Reshaping a helical minibinder against a bacterial transglutaminase-like protein

The binder covers a patch of helices and neighboring loops on a bacterial transglutaminase-like domain-containing protein. It is a mixed surface, where aromatic and aliphatic side chains lie among glycines and charged residues, many of them acidic.

The target sequence: MSDRISTQAPVLDGQNLEPTLAPSYFIDSDNAAVQTFAEGVVGNGGDDIDRGVQLYYAVRDSIRYDPYDINCTPEGFRASTCLERARGFCITKAALLAASARAVGIPSRVGYGDVRNHLATPRLIEFMGTDEFVFHGYTELSLEGRWVKATPAFNLSLCERFGVLPLEFDGREDSLFHPYDAAGRRHMEYVRQRGSYDEIPFDDIMAAFHKYYPRAMERGFRVQDADFESDAGQDSNSQEGQSLEQQ

The starting minibinder, 71 residues forming two helices joined by a loop: NEELKEELEEAQREFRKAAKRYRKFLKRYYKSYSAGEFDEDLRKELIRHEKRFQKAGEKFVEALKKYLKNQ

The two are predicted to dock like this:
């Protein structure tokens, strides 16, 4: 055992990591359910890379992505609410990963960027009025002395319905949306960076949602009488409904 | 109550077991993918593991909600 494990905390010691380890209103890592979830995932073994990877896949695949019902209130954006609903979207799932990481001692932040060609159904695009998503959320984890980005938004079964590969995460390299889908066409692309935060910048996000998605906000950001996963299966980015097995 | 606590503890054990199996399979999946040995059977197995893991997580969260509600 002669690897660089000793460089984790000291490499970051010149920064105040307390805000990235402390619970906050939205990244409520002191919530009993969040703590029990995180501890249930990681158990009592493994290093921080193992734990970060375990948490990533737990959030990615145990919490459904559902942009048809976004509760745009402070309570609705809490990590614990995402866990309780077992449903979220890019912003709240990123917060849940961050909160779960803090609960087990891994410094974490949430980050945002604006994305073009967001993975969406025609119904969602019509509802939002655009295929661009402002403040698309991801998580940063401090692993082996480095900040590594992870995007836990899209669960595996949803990616299968869209005919795209899921984002994998190994705890060492950033895992962000690829500019190409499984068929080699462009998929999602970050077009603006909005930075990283120790807490969800809720007021800024709401201001942006009101500016860019006024009809969706007026309707409580709830698509009536539809199911996102059902729509994805009929209306995937791949024309003949290609699955991961046809890549 | 004690019945709800027992349900939560069982759901937590099953979730951790499912998470360990999923992680172990993911390591095998990445190894095969890197070596160019990925095939359709491995993809089907990946999806089965994800679905089992997803179900175990949902049961765990449901049990946790019930327990916390009745403290």
């Amino acid at each position: 055992m002669s690897d660089r494990i000793s460089t984790q905390a000291p490499v970051l010691d010149g920064q105040n990591l307390e805000p990235t380890l402390a619970p906050s209103y939205f990244i409520d890592s002191d919530n009993a359910a969040v703590q029990t979830f995180a501890e249930g995932v990681v158990g009592n073994g493994g290093d921080d890379i193992d734990r970060g990877v375990q948490l990533y896949y737990a959030v990615r695949d145990s919490i459904r992505y559902d942009p048809y019902d976004i509760n745009c209130t402070p309570e609705g954006f809490r990590a614990s609410t995402c866990l309780e609903r077992a449903r979220g979207f890019c912003i709240t799932k990123a917060a849940l990963l961050a909160a779960s990481a803090r609960a087990v001692g891994i410094p974490s932040r949430v980050g945002y960027g604006d994305v073009r060609n967001h993975l969406a159904t025609p119904r969602l695009i019509e509802f939002m009025g655009t295929d661009e998503f402002v403040f698309h959320g991801y998580t940063e984890l401090s692993l082996e002395g480095r900040w590594v980005k992870a995007t836990p938004a899209f669960n595996l079964s949803l990616c299968e319905r869209f005919g795209v590969l899921p984002l994998e995460f190994d705890g060492r390299e950033d895992s962000l949306f690829h500019p190409y889908d499984a068929a080699g066409r462009r998929h999602m692309e970050y077009v603006r960076q909005r930075g990283s935060y120790d807490e969800i910048p809720f007021d800024d996000i709401m201001a942006a949602f009101h500016k860019y998605y006024p009809r969706a906000m007026e309707r409580g950001f709830r698509v009536q009488d539809a199911d996102f996963e059902s729509d994805a299966g009929q209306d995937s980015n791949s024309q003949e409904g290609q699955s991961l097995e046809q890549q | 109550n004690e019945e709800l606590k027992e349900e939560l503890e069982e759901a937590q054990r099953e979730f951790r077991k499912a998470a360990k199996r999923y992680r172990k399979f993911l390591k095998r999946y990445y190894k095969s993918y890197s070596a160019g040995e990925f095939d359709e059977d491995l993809r089907k197995e990946l999806i089965r593991h994800e679905k089992r893991f997803q179900k175990a997580g949902e049961k765990f969260v449901e049990a946790l909600k019930k327990y916390l509600k009745n403290q």

Every structure and binding outcome here is a computer prediction, with nothing measured. Each candidate is made from the incumbent, the best design so far, and compared with it.

The first candidate is E50->I, in the binder's second helix. E50 rests against the target's D61 and L156, putting two negative charges close together. The calculation strongly disfavors the replacement. The binder no longer has a reliable placement, so there are no new contacts to interpret, but a branched hydrocarbon may suit this partly polar spot less than the acid does.

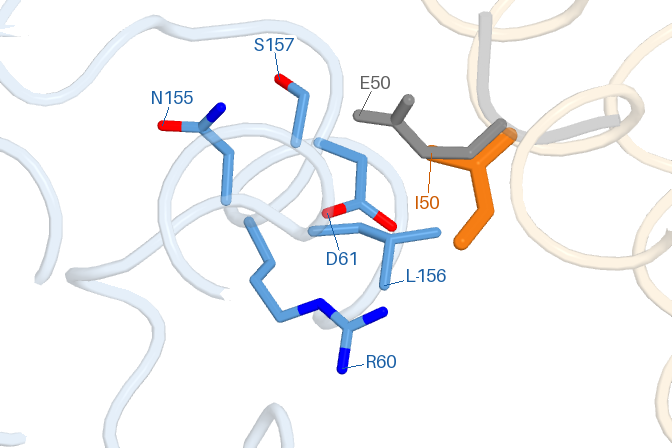
E50->I near the target's D61 and L156, with the old side chain gray, the new one orange and target residues blue. The close-ups each come from a single predicted structure, whose polar contacts are dashed; the text follows the consensus of the predictions, so the two can differ.

In the first helix, R16->T replaces an arginine that hydrogen bonds to the target's backbone at E39 and G40 and lies against G43. The calculation has no real preference, and the incumbent stays. Threonine keeps only the bond to G40, suggesting that the arginine's other contacts are dispensable.

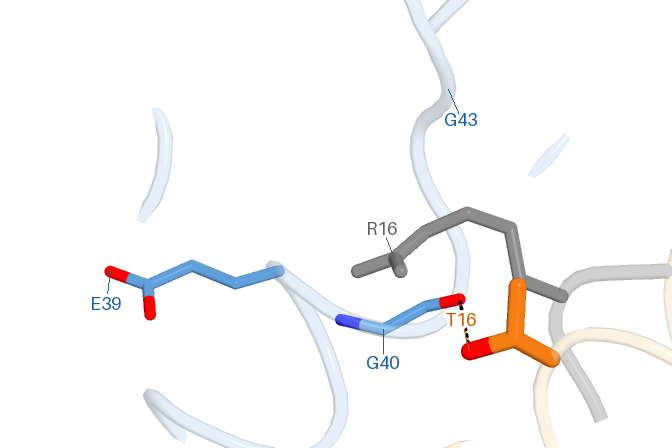
R16->T beside the target's E39, G40 and G43.

Next door, F15->V shrinks a ring that leans on the target's F37 and V41. This candidate is disfavored. Valine touches G40 instead, and may be too short for the site or, being branched next to the backbone, a poor fit for the helix.

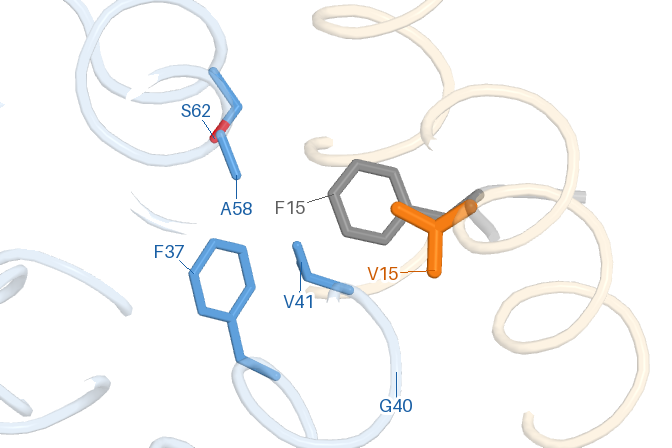
F15->V with the target's F37, G40 and V41.

R16->Y puts an aromatic ring where arginine bonds to the target backbone at E39 and G40. The calculation disfavors it. Tyrosine lies along the target's V41, V42 and G43 without either bond, and binder residues R23 and E50 lose their packing against Q54 and D61. Covering this surface seems a poor substitute for hydrogen bonding to it.

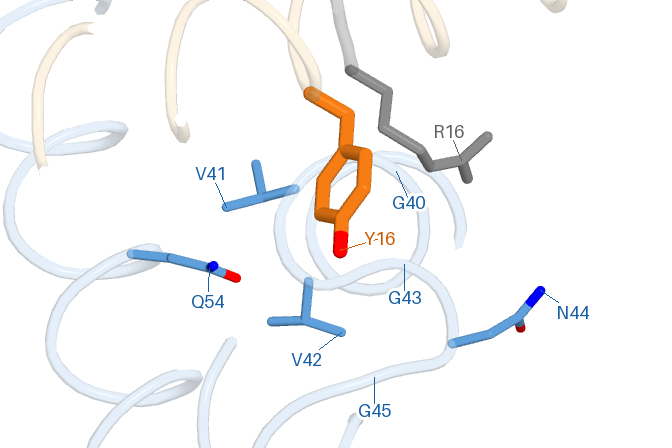
R16->Y alongside the target's V41, V42 and G43.

R16->E reverses the charge of the same backbone-binding arginine. It too is disfavored. Glutamate only grazes the target's G40 and G43, and cannot donate a hydrogen bond to a backbone carbonyl. Since threonine alone among these replacements keeps the G40 bond, that bond is probably what matters.

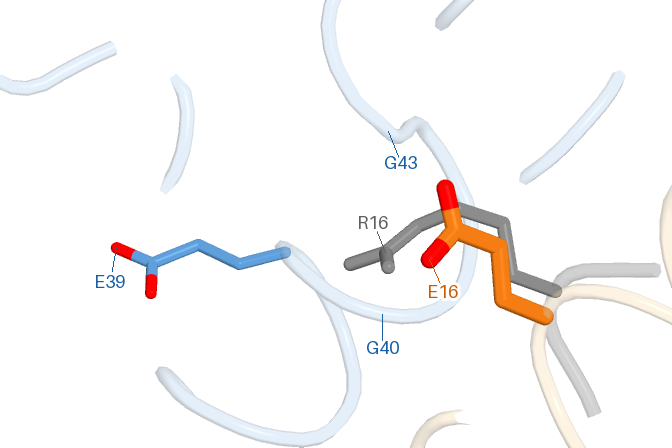
R16->E near the target's E39, G40 and G43.

In the second helix, L46->K swaps out a leucine that sits against the target's L156. The result is heavily disfavored, and the model cannot place the binder with confidence. A likely cause is the cost of pushing a charge into a contact between two oily side chains.

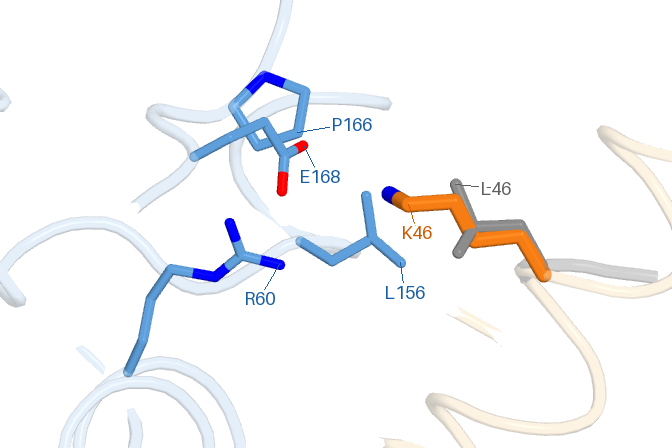
L46->K, overlaid on the earlier pose, near the target's L156 and P166.

F53->K changes another second-helix residue, whose ring covers the target's A58. The calculation disfavors this candidate. Lysine reaches the target's Y57 and forms a salt bridge with D61, while the binder shifts and trades contacts along both helices. The new charge pair apparently does not repay the loss of the ring.

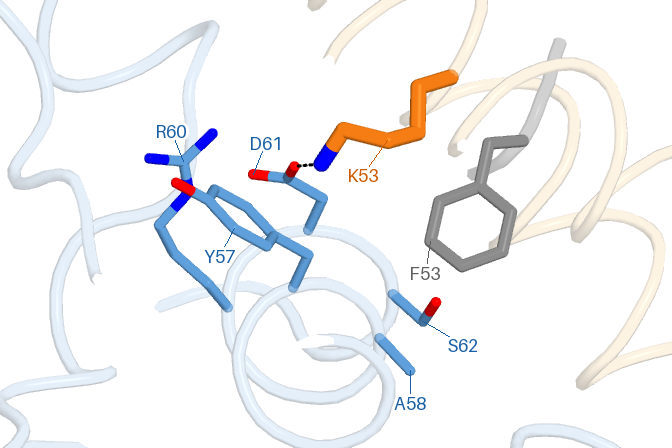
F53->K with the target's Y57, A58 and D61.

R23->M removes a charge from the first helix, where arginine touches the target's Q54. It is neither favored nor disfavored, so R23 stays. Methionine settles against the target's Y57 instead, in what looks like an even exchange between long, flexible side chains.

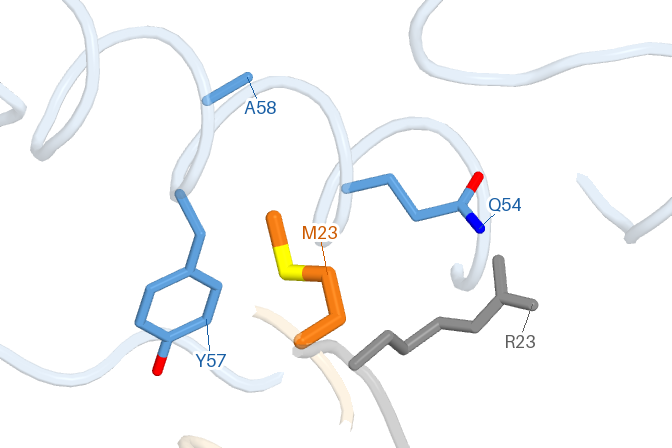
R23->M beside the target's Q54 and Y57.

Near the end of the second helix, L68->R replaces a leucine that just brushes the target's A32 and A33. The replacement is disfavored by the calculation. Arginine finds no lasting partner, and the binder's R16 adds packing against G40. These contacts do not explain the setback.

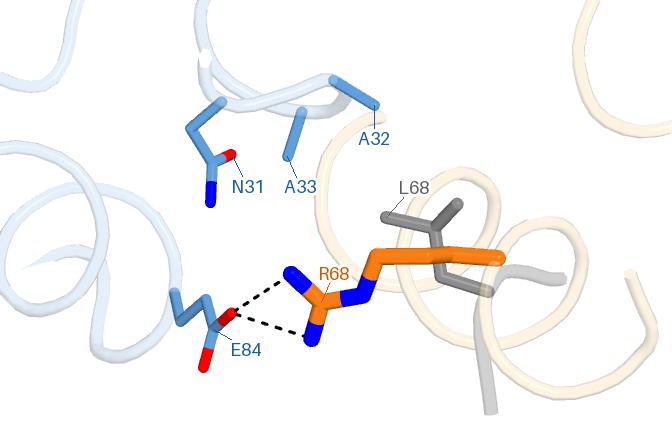
L68->R near the target's A32 and A33.

L26->F enlarges a first-helix residue that rests on the target's Y57. The calculation favors it, and this candidate becomes the incumbent. The ring lies against the target's L165, P166 and E168, and the binder shifts. Its Q12 gains contact with G40, its F15 moves from F37 and V41 to A58, and its Y22 gives up a hydrogen bond to D61 while meeting L156. Aromatic rings often sit well on proline, so the gain plausibly comes from engaging this loop, along with the new seating.

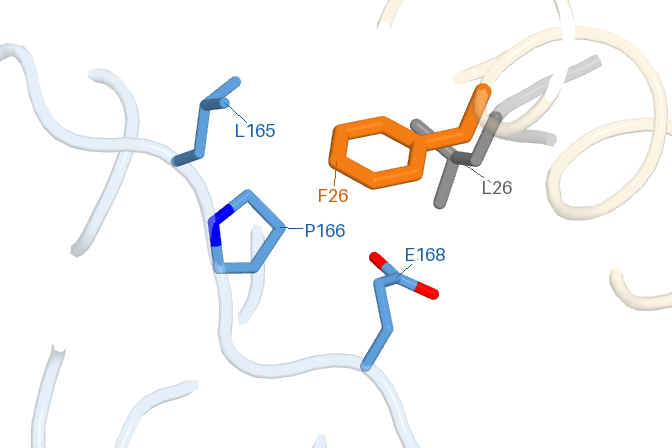
L26->F, with the old binder overlaid on the new pose, by the target's L165, P166 and E168.

With F26 in place, R23->Y alters an arginine that now lies against the target's V53 and Y57. This one is disfavored. Tyrosine keeps both partners, adds Q54 and hydrogen bonds to the V53 backbone, but the binder moves and its F26 comes off L165 and P166. The local gain seems to cost a more useful contact elsewhere.

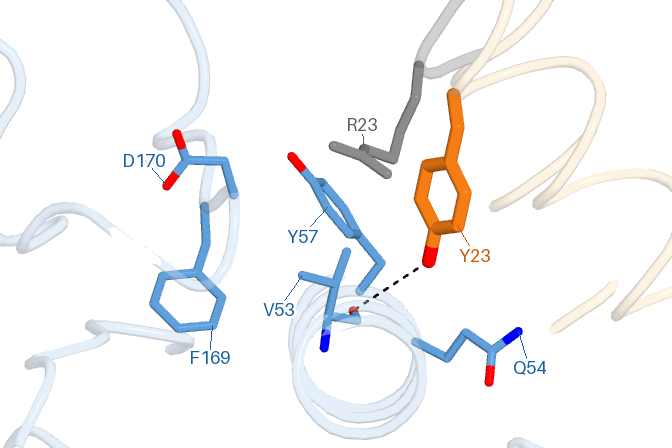
R23->Y with the target's V53, Q54 and Y57.

L64->A trims a second-helix leucine nestled among the target's T36, F37 and L83. The calculation disfavors it by a wide margin. Alanine makes no persistent contact, the binder shifts, and its F26 loses the target's L165. The leucine probably acts as an anchor whose effect extends along the interface.

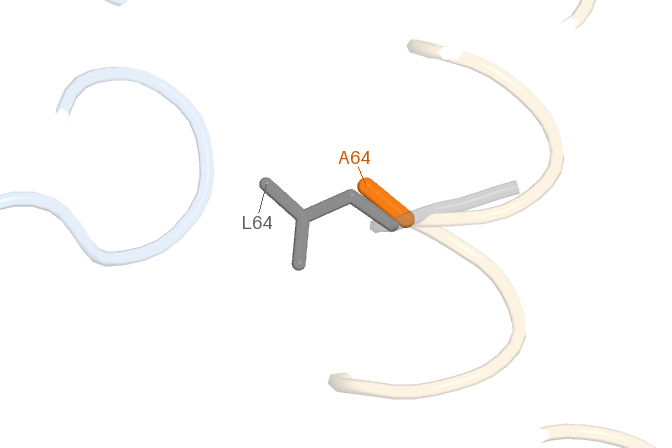
L64->A, with the old binder overlaid on the new pose and no target residue near enough to draw.

L64->Y offers the same target residues, T36, F37 and L83, a larger side chain. It is also strongly disfavored, and no dependable bound arrangement emerges. With alanine apparently too small and tyrosine perhaps too bulky or polar, the site seems to call for a medium-sized hydrophobic residue.

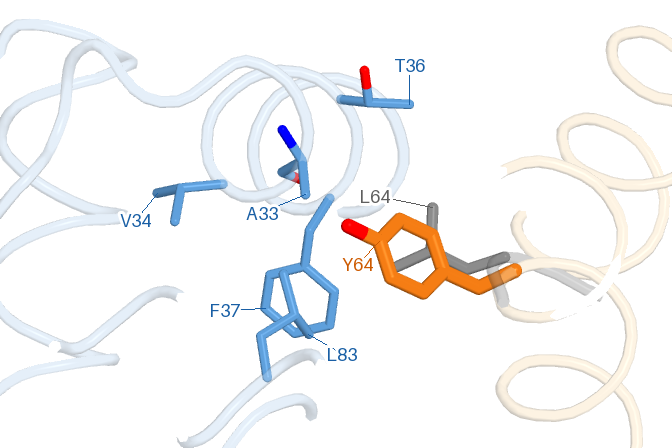
L64->Y, overlaid on the earlier pose, among the target's T36, F37 and L83.

F38->R falls in the binder's connecting loop, where phenylalanine has no sustained contact with the target. The calculation strongly favors this candidate, making it the incumbent. Arginine has no stable partner on the target either. Elsewhere, the binder's F15 regains V41, its Y22 meets Y57, and its Q54 exchanges packing on S157 for a hydrogen bond to that residue's backbone, although F26 loses L165. The effect may be indirect, through loop shape or added positive charge near an acidic surface, but the contacts do not settle it.

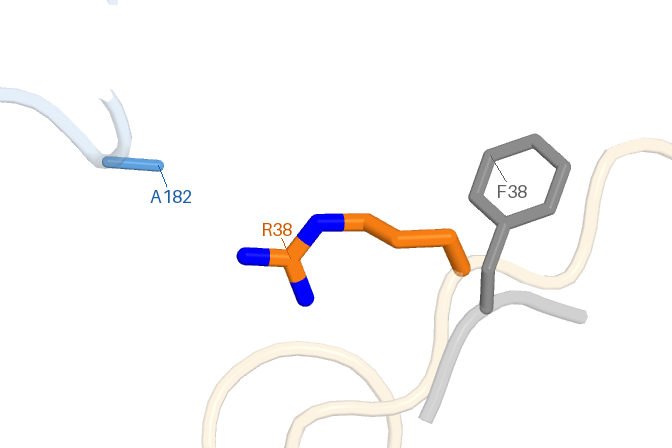
F38->R with the target's A182.

On the design carrying F26 and R38, Y33->W widens a ring late in the first helix that touches the target's L165. The replacement is sharply disfavored. Tryptophan still touches L165, but the binder's Y22 loses its packing on E168, and its Q54 stops hydrogen bonding to S157. The bulkier ring may disturb the fit some distance away.

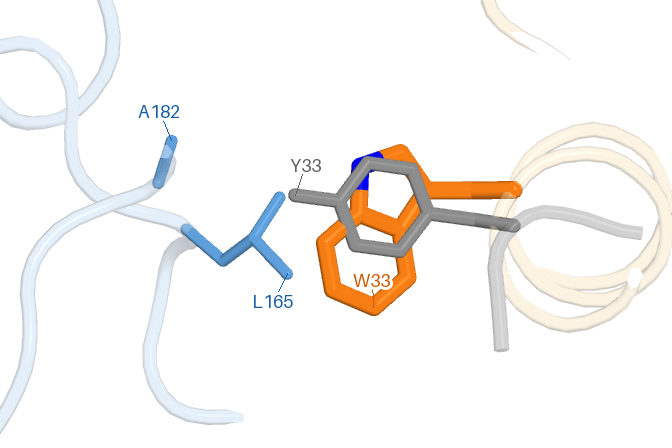
Y33->W near the target's L165 and A182.

F15->L revisits the first-helix phenylalanine, now resting on the target's V41 and A58. It is favored by the calculation and joins the incumbent. Leucine only skims V41, A58 and S62, yet the second helix gains contacts: binder Q54 with target D61, V61 with F37, and L64 with A33 in place of L83. A slimmer residue may let that helix settle. Leucine is longer and more helix-friendly than valine, which could explain their different outcomes, though valine was tried on a different incumbent.

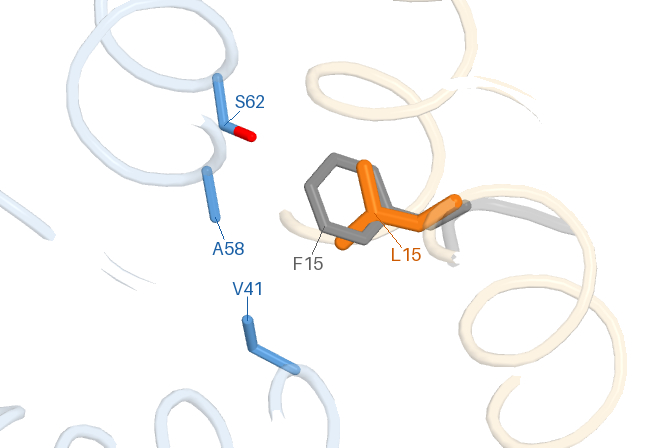
F15->L beside the target's V41, A58 and S62.

E50->Y replaces the glutamate that now lies against the target's L156 and the similarly charged E160. The calculation strongly disfavors it. Tyrosine touches D61, L156 and S157 and hydrogen bonds to S157, but the binder's Y22 loses its hold on E168 and its Q54 comes off D61. The ring may crowd out these interactions. As with isoleucine, removing an apparent charge clash does not help, perhaps because the site needs a slender, polar side chain.

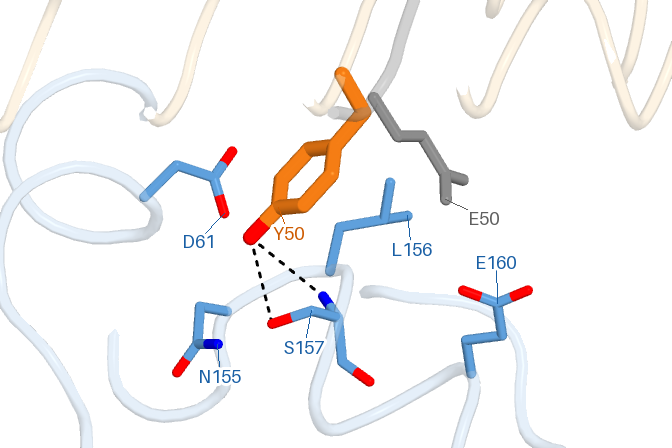
E50->Y among the target's D61, L156, S157 and E160.

The best design overall is L26->F + F38->R + F15->L. The calculation strongly favors it over the start, and its interface is predicted with confidence.

Its sequence: NEELKEELEEAQRELRKAAKRYRKFFKRYYKSYSAGERDEDLRKELIRHEKRFQKAGEKFVEALKKYLKNQ

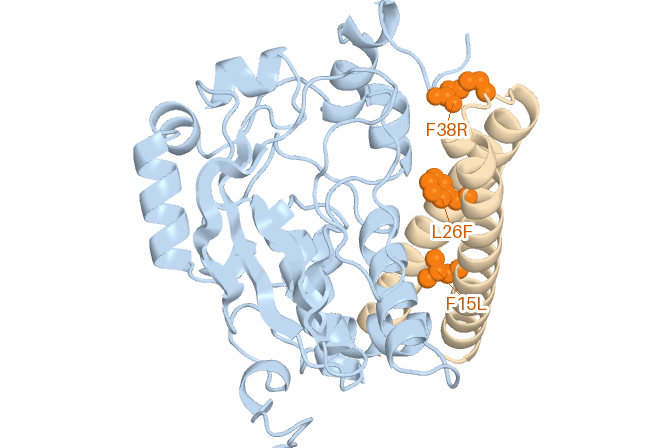
The final complex, with the target pale blue, the binder pale orange and the side chains from L26->F + F38->R + F15->L as orange spheres.

The predictions favor a binder that holds both ends of this surface with hydrophobic side chains. At one end, the binder's F60, V61, L64 and L68 cover the target helix around A33 and F37, with leucine much preferred to alanine or tyrosine at 64. At the other, the binder's aromatic F26, Y30 and Y33 cover the target loop from L165 to E168. Between them, the predictions favor phenylalanine at binder position 53 and leucine at 15 and 46.

Polar contacts complete the modelled interface. Binder position 16 appears to need a hydrogen bond donor that reaches the target's G40 backbone, and arginine or threonine serves. The binder's Y22 bonds to R60 and E168, its Q54 bonds to S157, and its R43 and E58 form salt bridges with E160 and R64, though none of these binder residues was varied. Glutamate is preferred at binder position 50 despite its acidic neighbor, and arginine at 38 despite having no steady partner.

On the binder, the predictions argue against lysine at 46 or 53, arginine at 68, valine at 15, and new or larger rings at 16, 23, 33 and 50. Those rings all touch the target, but each comes with the loss of contacts elsewhere along the interface.